# Chemistry of a Minibinder Interface on an Antibiotic Biosynthesis Monooxygenase

The target is an antibiotic biosynthesis monooxygenase from Actinomycetes, and the sequence used may be a single domain of it. The site poses a mixed problem: acidic and basic side chains lie close to small nonpolar ones, so a binder must answer charges of both signs while also covering greasy surface.

Target sequence: MSVRIVLEMRVLDSCEPADFLREWDNVSKAVATFSGNLGQALGRSLLDDRIFFVTSDWIDEPSFRAFETSERQDELTAGLRSLRASARMNVQQILIEHKGDRP

Starting binder, 84 residues: MSKEERKREVERRKRRFIELKEELKKLSEEELDKLIEKLGPAYKRLVEFFRNVDPDEIDFDYSLGESVEKMKREFKKIKKALKQ

Backbone model:
């Protein structure tokens, strides 16, 4: 079963949000090349504009864990980790999913 | 984990970070450059961030399990490089 990672990050007060967006965009493009990655999105909270959420979907948990524990992942995200004040991650197994009928 | 246990864990994380930050602040520019050379260029911004950031800007209440393991790995890697 596919898994979804939800990562909440608060950007440092000293960090320009545009720099955070640029860094994440570069990291995400690299992550998209990993085996098992199904795609990612970055959203900004509409309630607090310094809070951002990443959703990252993976074909299965072993694929995600192989990426997440890799030296390459650690290197790729080091810069991003210097731009945030907090990070909270939740790993989910997708049990039920529906697409909307009327885009 | 109780609220008291979580509060003590968060305080422990902050103390460990401050200890690492103080070690990094003691480095000369030359020593810092050598540390970054050992770690690799990908870690330059992270090391400089740890050296310079006000710890009060960081939220050490990382969400459950997963983030804790990343934090531990991060500190261990830097401390290992400092000892070489």
């Amino acid at each position: 079963m596919s898994v979804r990672i939800v990562l909440e990050m608060r950007v440092l007060d000293s960090c320009e949000p545009a720099d955070f967006l640029r860094e994440w965009d570069n990291v995400s493009k690299a992550v998209a090349t990993f085996s098992g990655n199904l795609g990612q999105a970055l959203g900004r909270s509409l309630l607090d504009d310094r809070i951002f959420f990443v959703t990252s979907d993976w074909i299965d948990e072993p694929s995600f864990r192989a990426f997440e524990t890799s030296e390459r992942q650690d290197e790729l995200t080091a810069g991003l980790r210097s731009l945030r004040a907090s990070a909270r991650m939740n790993v989910q197994q997708i049990l039920i999913e529906h697409k909307g009928d009327r885009p | 984990m109780s609220k008291e246990e979580r509060k003590r864990e968060v305080e422990r994380r902050k103390r460990r970070f401050i200890e690492l930050k103080e070690e990094l602040k003691k480095l000369s520019e030359e020593e810092l450059d050598k540390l970054i050379e050992k770690l690799g260029p990908a870690y330059k911004r992270l090391v400089e961030f740890f050296r310079n950031v006000d710890p009060d800007e960081i939220d050490f209440d990382y969400s459950l399990g997963e983030s804790v393991e990343k934090m531990k790995r991060e500190f261990k890697k830097i401390k290992k490089a400092l000892k070489q």

On the target, Glu23, Asp74 and Glu75 supply negative charge, Arg81, Arg84 and Arg88 supply positive charge, and Leu12, Ala78, Ala85 and Ala87 offer nonpolar surface. The binder met this site mainly with helix 3, helix 4 and the loop between them. All structures and all changes in binding described here were computed, not measured. Each variant was compared with the parent, meaning the best design up to that point.

## Helix 3 and its neighbor on helix 4

The variant p.Phe49Ile/p.Lys70Arg changed one residue on helix 3 and one on helix 4. The pair seemed to hurt binding, with a large predicted loss, and the parent was kept. In the parent, binder Phe49 lay against target Leu12 and Ser82, while binder Lys70 hydrogen-bonded to target Gln73. The variant gave no trustworthy bound structure, so its new contacts could not be read. Loss of the aromatic ring may have mattered, since Lys70 kept its positive charge, but the two edits were not separated.

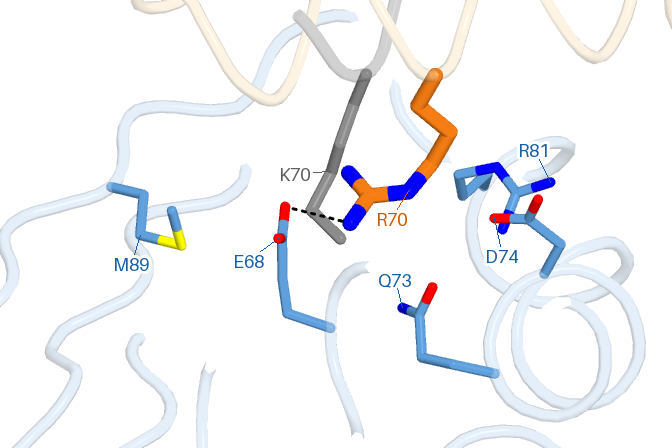
Close-up of p.Lys70Arg, with the old side chain in gray, the new one in orange and target residues Glu68, Gln73, Asp74, Arg81 and Met89 in blue. Here and below, any dashes link polar atoms that lie close in one sampled model; only those that persist from model to model count as bonds in the text.

The next variant, p.Tyr43Glu, altered the middle of helix 3. Following this edit, the binder was predicted to bind the target much less tightly, and it was not carried forward. Binder Tyr43 had hydrogen-bonded to target Asp74 and rested against Asp74, Glu75 and Ala78. No reliable pose emerged with glutamate. A likely reason is charge: the edit placed a negative side chain beside two acidic target residues.

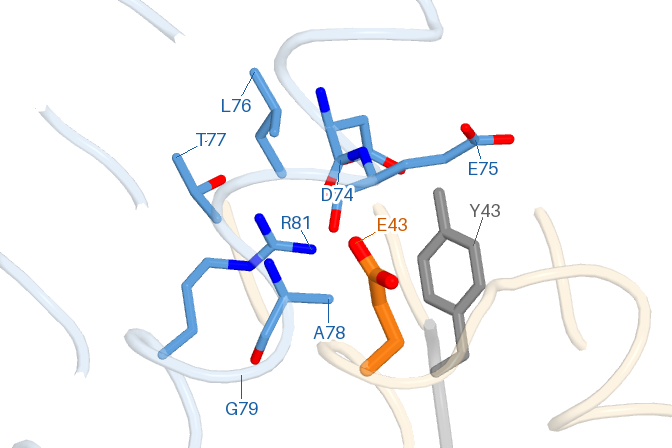
Close-up of p.Tyr43Glu, laid onto the earlier design's pose, with target residues Asp74, Glu75, Leu76, Thr77, Ala78, Gly79 and Arg81.

## The loop and helix 4 beside the target's arginines

The p.Tyr62Thr variant, edited on helix 4, probably bound about as strongly as the parent, according to the prediction, and was set aside. Binder Tyr62 had only grazed target Ala87 and Arg88. Thr62 made similarly light contact with Ser86, Ala87 and Arg88, while binder Tyr43 no longer lay against target Asp74. The large ring at position 62 probably contributed little because it had so little contact to lose.

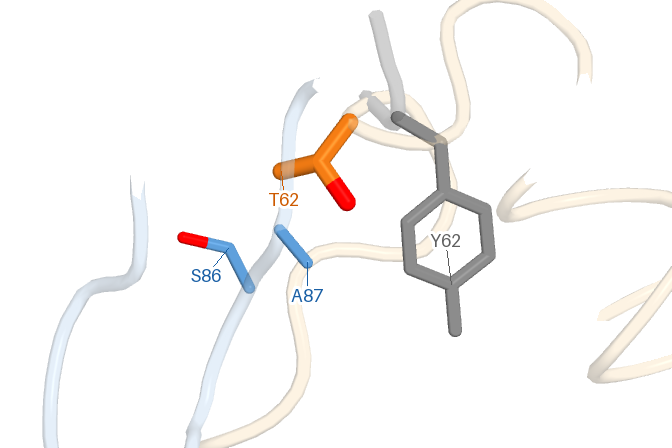
Close-up of p.Tyr62Thr, with target residues Ser86 and Ala87.

The variant p.Asp59Ala/p.Glu74Asp combined a loop edit with one on helix 4. The predicted binding verdict was steady, and the parent stayed in place. Binder Asp59 had paired with target Ala85 backbone to backbone, touched Ser86 and formed a salt bridge with Arg88; Ala59 kept only the backbone bond. Binder Asp74 retained the salt bridge of Glu74 with target Arg81 but not its packing there. Binder Arg73 gained a salt bridge with target Asp74, while Tyr43 lost packing on Asp74 and Leu46 on Ala78. The preserved backbone bond and the new salt bridge may have offset the losses.

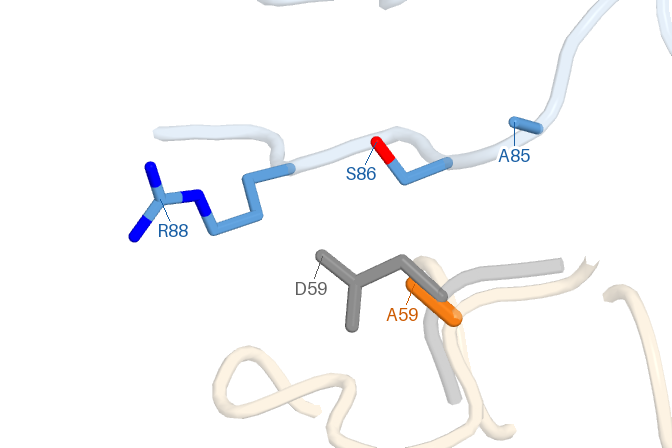
Close-up of p.Asp59Ala, with target residues Ala85, Ser86 and Arg88.

The p.Glu74Gln variant changed that helix 4 position alone. With this edit, affinity for the target was predicted to increase, and the variant became the new parent. Binder Glu74 had packed against target Arg81 and formed a salt bridge with it. Gln74 kept the packing and replaced the salt bridge with a hydrogen bond. The contacts do not explain why a neutral partner should be favored over a charged one; they show only that glutamine remained engaged with the arginine.

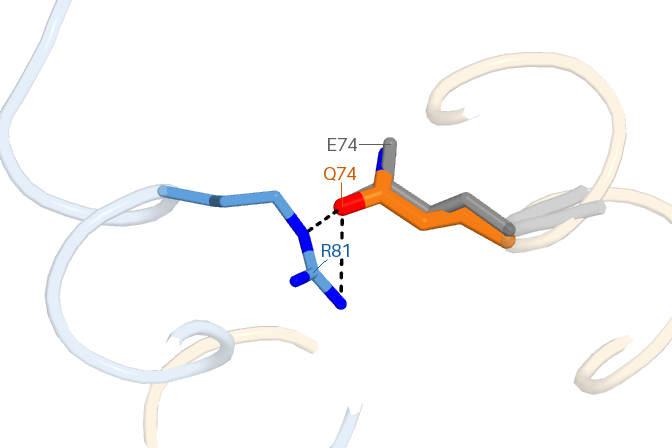
Close-up of p.Glu74Gln, with target residue Arg81.

## The loop edge near Leu12 and Ala85

The variant p.Phe49Gly/p.Ile58Phe removed a ring from helix 3 and added one in the loop. Together the edits seemed to hurt binding, a plain predicted loss, and the parent was retained. Gly49 merely brushed target Ser82, without the former contact with Leu12. Phe58 covered target Leu12, Arg84 and Ala85, where Ile58 had just touched Ala85. Binder Arg45 gained packing on Glu23 and Gly79 and a hydrogen bond from its backbone to Ser82. However, Tyr43 lost its hydrogen bond and packing with Asp74, and Leu46 its packing on Arg81. The relocated ring apparently did not compensate for these losses.

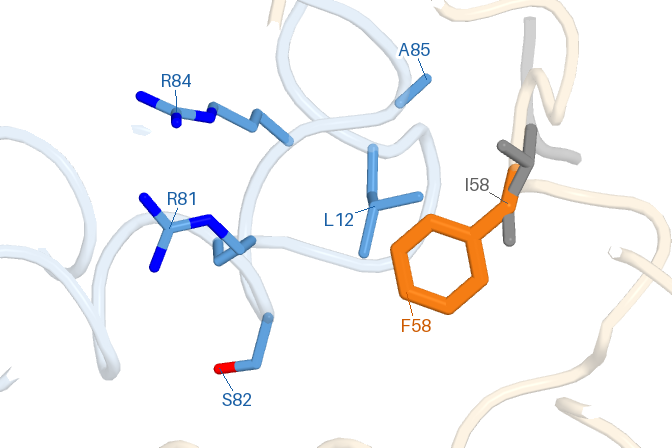
Close-up of p.Ile58Phe, with target residues Leu12, Arg81, Ser82, Arg84 and Ala85.

In p.Glu57Trp/p.Ser67Gln/p.Arg73Tyr, one loop residue and two helix 4 residues changed. Following these edits, the binder was predicted to bind far less tightly, so none was kept. Binder Glu57 had made slight contact with target Leu12, Asp13, Ser14 and Ala85. The Ser67 side chain had hydrogen-bonded to the backbone of Ala87 and packed there, and Arg73 had formed a salt bridge with Glu68. The model found no dependable arrangement for the variant. Tyrosine could not replace the positive charge of Arg73, but the damage cannot be assigned to any one edit.

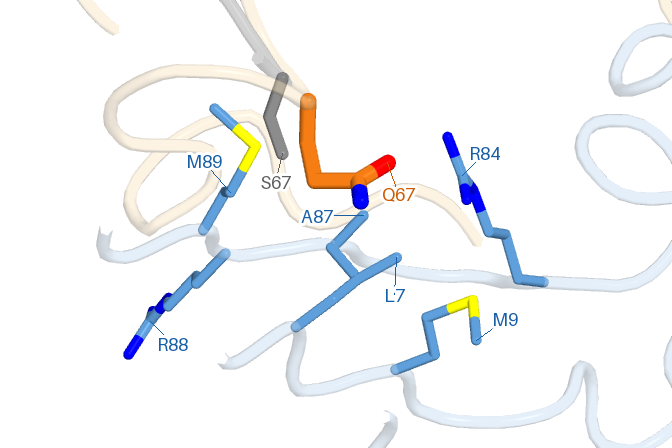
Close-up of p.Ser67Gln, laid onto the earlier design's pose, with target residues Leu7, Met9, Arg84, Ala87, Arg88 and Met89.

The p.Glu57Lys variant, a single loop edit, probably bound about as strongly as the parent, again by prediction, and was not adopted. Lys57 still touched target Leu12 and Ala85 lightly but no longer reached Asp13 or Ser14. Reversing the charge probably mattered little because this side chain sat at the margin of the interface.

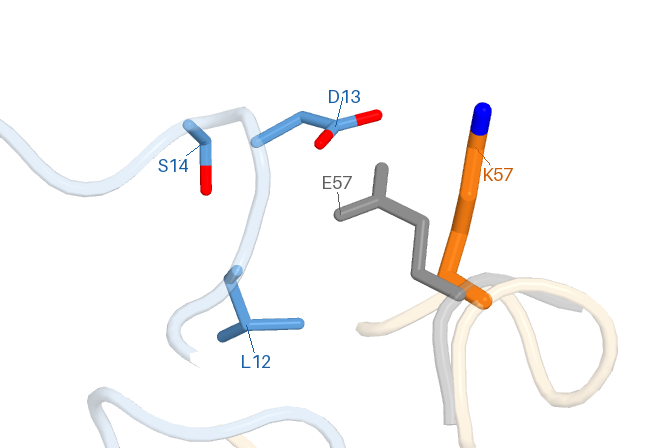
Close-up of p.Glu57Lys, with target residues Leu12, Asp13 and Ser14.

## Nonpolar contacts on helices 3 and 4

The p.Leu46Ile variant made a conservative change on helix 3. The predicted binding verdict was much worse, and the parent remained. Binder Leu46 had nestled against target Ala78, Arg81 and Ser82; with isoleucine, no convincing pose was obtained. The two side chains match in size and polarity, so their different branching is the likeliest cause.

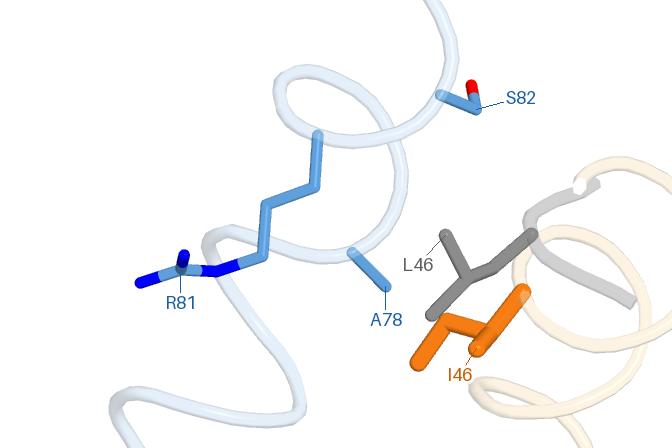
Close-up of p.Leu46Ile, with target residues Ala78, Arg81 and Ser82.

The variant p.Tyr43Asn/p.Tyr62Ala/p.Gln74Tyr spanned both helices. With these edits, affinity was predicted to fall sharply, and the variant was dropped. The parent's Tyr43 contacts with target Asp74, Glu75 and Ala78 were at stake, along with Gln74's hydrogen bond and packing at Arg81; Tyr62 only skimmed Ala87. No usable pose resulted. Loss of the aromatic ring at position 43 is a plausible contributor, but the combination does not isolate it.

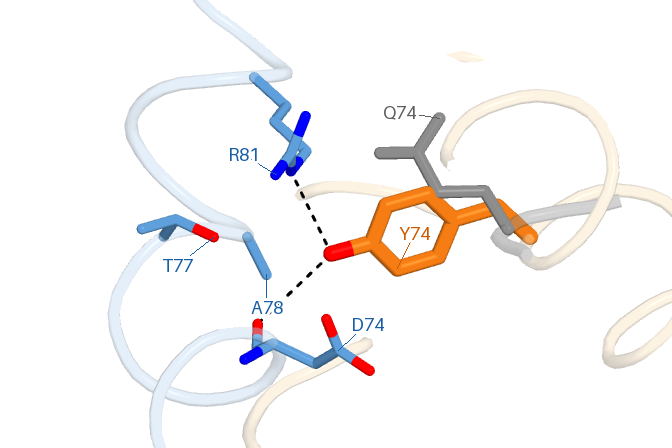
Close-up of p.Gln74Tyr, with target residues Asp74, Thr77, Ala78 and Arg81.

The p.Leu64Lys variant introduced a charge on helix 4. This edit seemed to hurt binding severely, as predicted, and was not carried forward. Binder Leu64 had rested against target Met89, and the lysine variant yielded no settled pose. A charged side chain probably suits that nonpolar neighbor poorly.

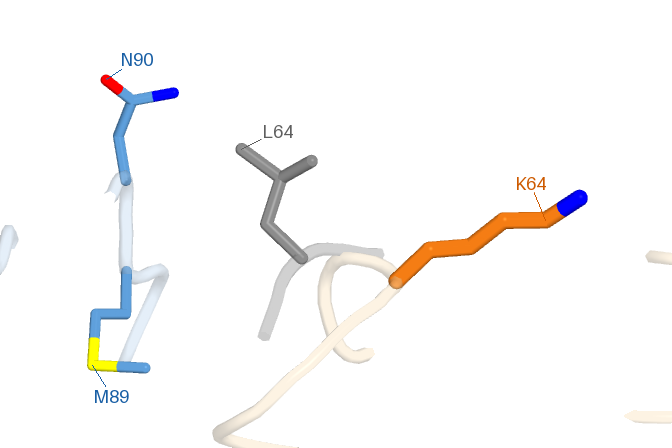
Close-up of p.Leu64Lys, with target residues Met89 and Asn90.

The variant p.Phe49Gln/p.Glu66Ile changed helix 3 and helix 4. Following both edits, the binder was expected to bind the target much less tightly, and the parent was unchanged. Binder Phe49 had contacted target Leu12 and Ser82, and Glu66 had lain against Met89. The variant's bound structure was too uncertain to interpret. Polar glutamine may be a poor substitute for phenylalanine beside Leu12, though Ile66 could also have contributed.

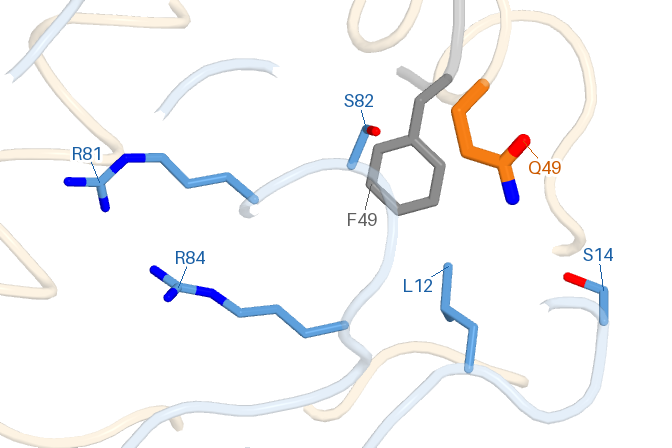
Close-up of p.Phe49Gln, with target residues Leu12, Ser14, Arg81, Ser82 and Arg84.

The p.Phe49His/p.Glu57Thr variant, edited on helix 3 and in the loop, probably bound far less strongly, by prediction, and was rejected. The same Phe49 contacts were at risk, whereas Glu57 had made only faint ones. Again no firm pose was found. Histidine is aromatic but more polar than phenylalanine, which may have counted against it; Thr57 was not tested alone.

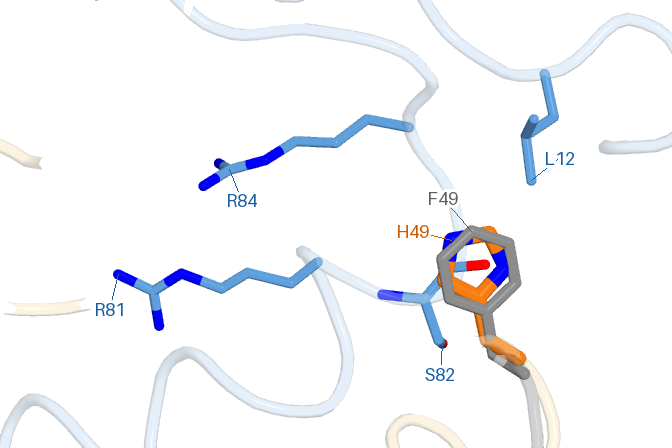
Close-up of p.Phe49His, with target residues Leu12, Arg81, Ser82 and Arg84.

## The connecting loop and the start of helix 4

The variant p.Ile58Val/p.Phe60Val trimmed two loop residues. The predicted binding verdict was much improved, and both edits entered the parent. Val58 packed against target Ala85, which Ile58 had scarcely met; position 60 had no steady target contact before or after. The binder also shifted on the target. The Asp61 side chain gained a hydrogen bond to the backbone of Ala87, Ser63 one to Arg84 and Ser67 one to Arg81. In exchange, Ser67 lost its bond to the Ala87 backbone, Asp59 its packing on Ser86 and Glu66 its packing on Met89. Smaller loop side chains may have permitted the shift, but the edits' separate effects are unknown.

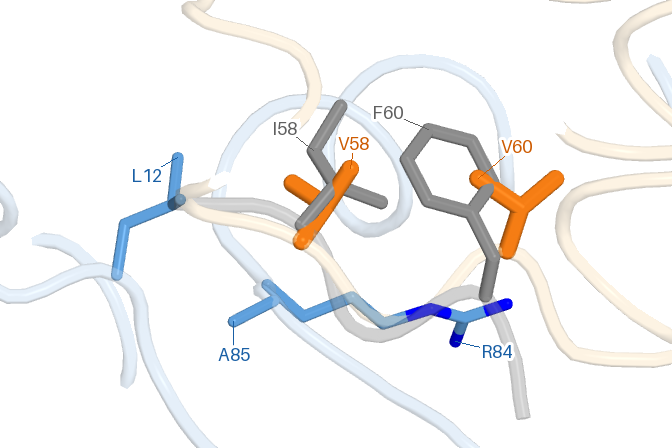
Close-up of p.Ile58Val/p.Phe60Val, with target residues Leu12, Arg84 and Ala85.

The variant p.Ala42Leu/p.Asp61His/p.Lys70Tyr affected helix 3, the loop and helix 4. With these edits, affinity was predicted to drop steeply, and the parent was kept. Binder Ala42 had packed on target Glu75, Asp61 had engaged Ala87, and Lys70 had formed a salt bridge with Asp74. The variant produced no credible pose. Tyrosine could not supply the lysine's positive charge, one possible reason among three simultaneous changes.

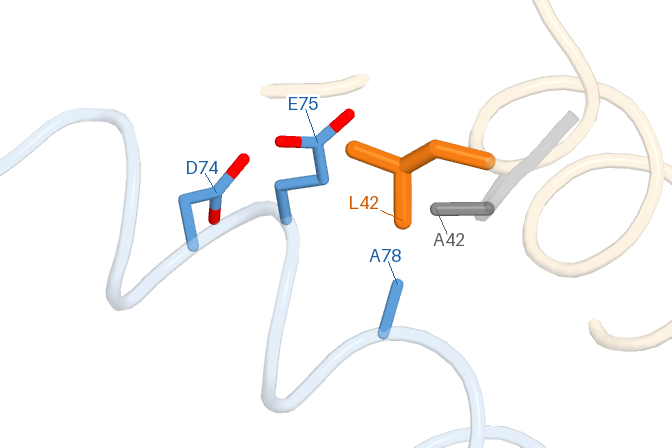
Close-up of p.Ala42Leu, laid onto the earlier design's pose, with target residues Asp74, Glu75 and Ala78.

The variant p.Val58Leu/p.Asp61Phe/p.Ser63Val made the loop and the first turns of helix 4 more nonpolar. The trio seemed to hurt binding greatly, by prediction, and was discarded. Val58 had packed on target Ala85, the Asp61 side chain had hydrogen-bonded to the Ala87 backbone, and Ser63 had hydrogen-bonded to Arg84. No stable answer emerged for the new contacts. Phenylalanine and valine side chains cannot make those hydrogen bonds, a possible but unisolated cause.

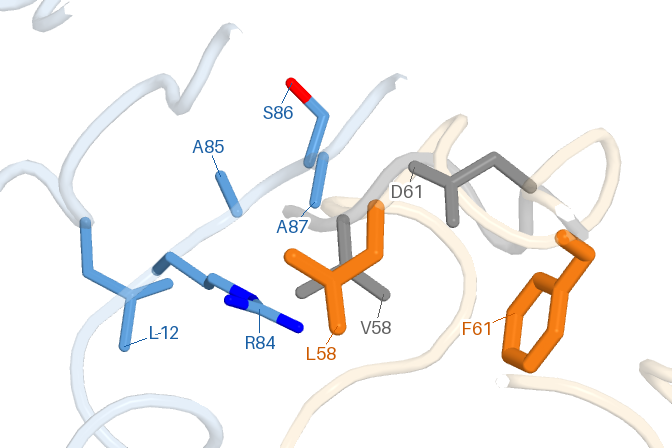
Close-up of p.Val58Leu/p.Asp61Phe, laid onto the earlier design's pose, with target residues Leu12, Arg84, Ala85, Ser86 and Ala87.

The variant p.Asp59Glu/p.Val68Ile/p.Met71Ile changed one loop residue and two helix 4 residues. Following these edits, the binder was predicted to bind the target more tightly, and the variant became the parent. Glu59 kept the backbone pairing with target Ala85 but lost the salt bridge with Arg88. Positions 68 and 71 had no steady target contact in either design. Tyr43 gained a hydrogen bond to Arg81 but lost its contacts with Glu75, Val58 lost its packing on Ala85, and binder Arg6 came near the like-charged Arg88. These mixed changes do not explain the gain.

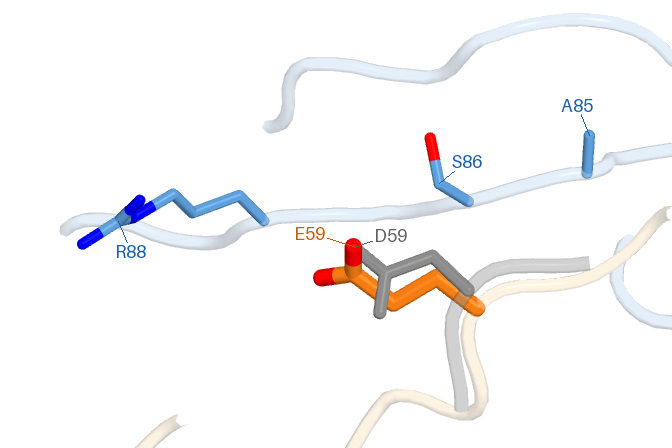
Close-up of p.Asp59Glu, with target residues Ala85, Ser86 and Arg88.

## The final interface

This last variant was the overall best, with predicted binding far better than that of the starting design.

Final binder: MSKEERKREVERRKRRFIELKEELKKLSEEELDKLIEKLGPAYKRLVEFFRNVDPDEVEVDYSLGESIEKIKRQFKKIKKALKQ

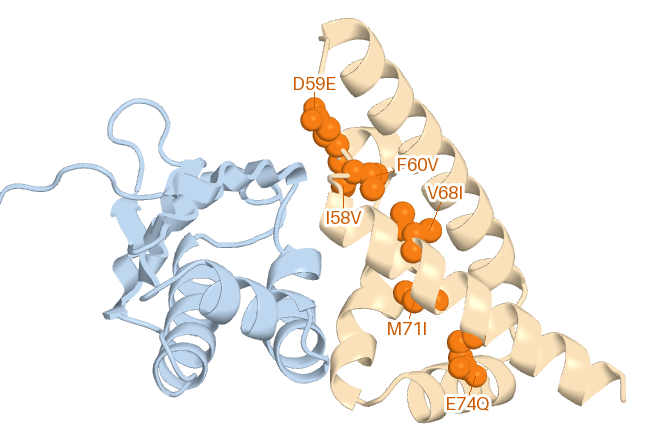
The whole final complex, with the target in pale blue, the binder in pale orange and the side chains that differ from the start as orange spheres.

## What this target wants from a binder

The predictions favor a nonpolar ridge on helix 3. Leu46 should stay leucine, since isoleucine alone was costly. Phe49 is best kept as a large nonpolar aromatic: isoleucine, glycine, glutamine and histidine all accompanied losses, though always beside another edit. Tyr43 suits the acidic patch near Asp74, where glutamate alone was strongly disfavored. On helix 4, Leu64 should remain nonpolar.

Near Arg81, glutamine at position 74 is favored over glutamate. Lys70 supplies a positive charge opposite Asp74, and Arg45 does the same opposite Glu23, although Arg45 was never edited and Lys70 never edited alone. In the loop, compact valines at positions 58 and 60 are favored as a pair, and position 59 appears to matter more for its backbone bond to Ala85 than for its side chain's salt bridge. Polar Asp61 and Ser63 are sensible to keep, but their individual value remains unresolved. Positions 57 and 62 tolerated lysine and threonine, respectively, and so offer some freedom.

The main things to avoid are negative charge at position 43, positive charge at position 64 and bulk in the loop at position 58, the last with less certainty because other edits always came with it.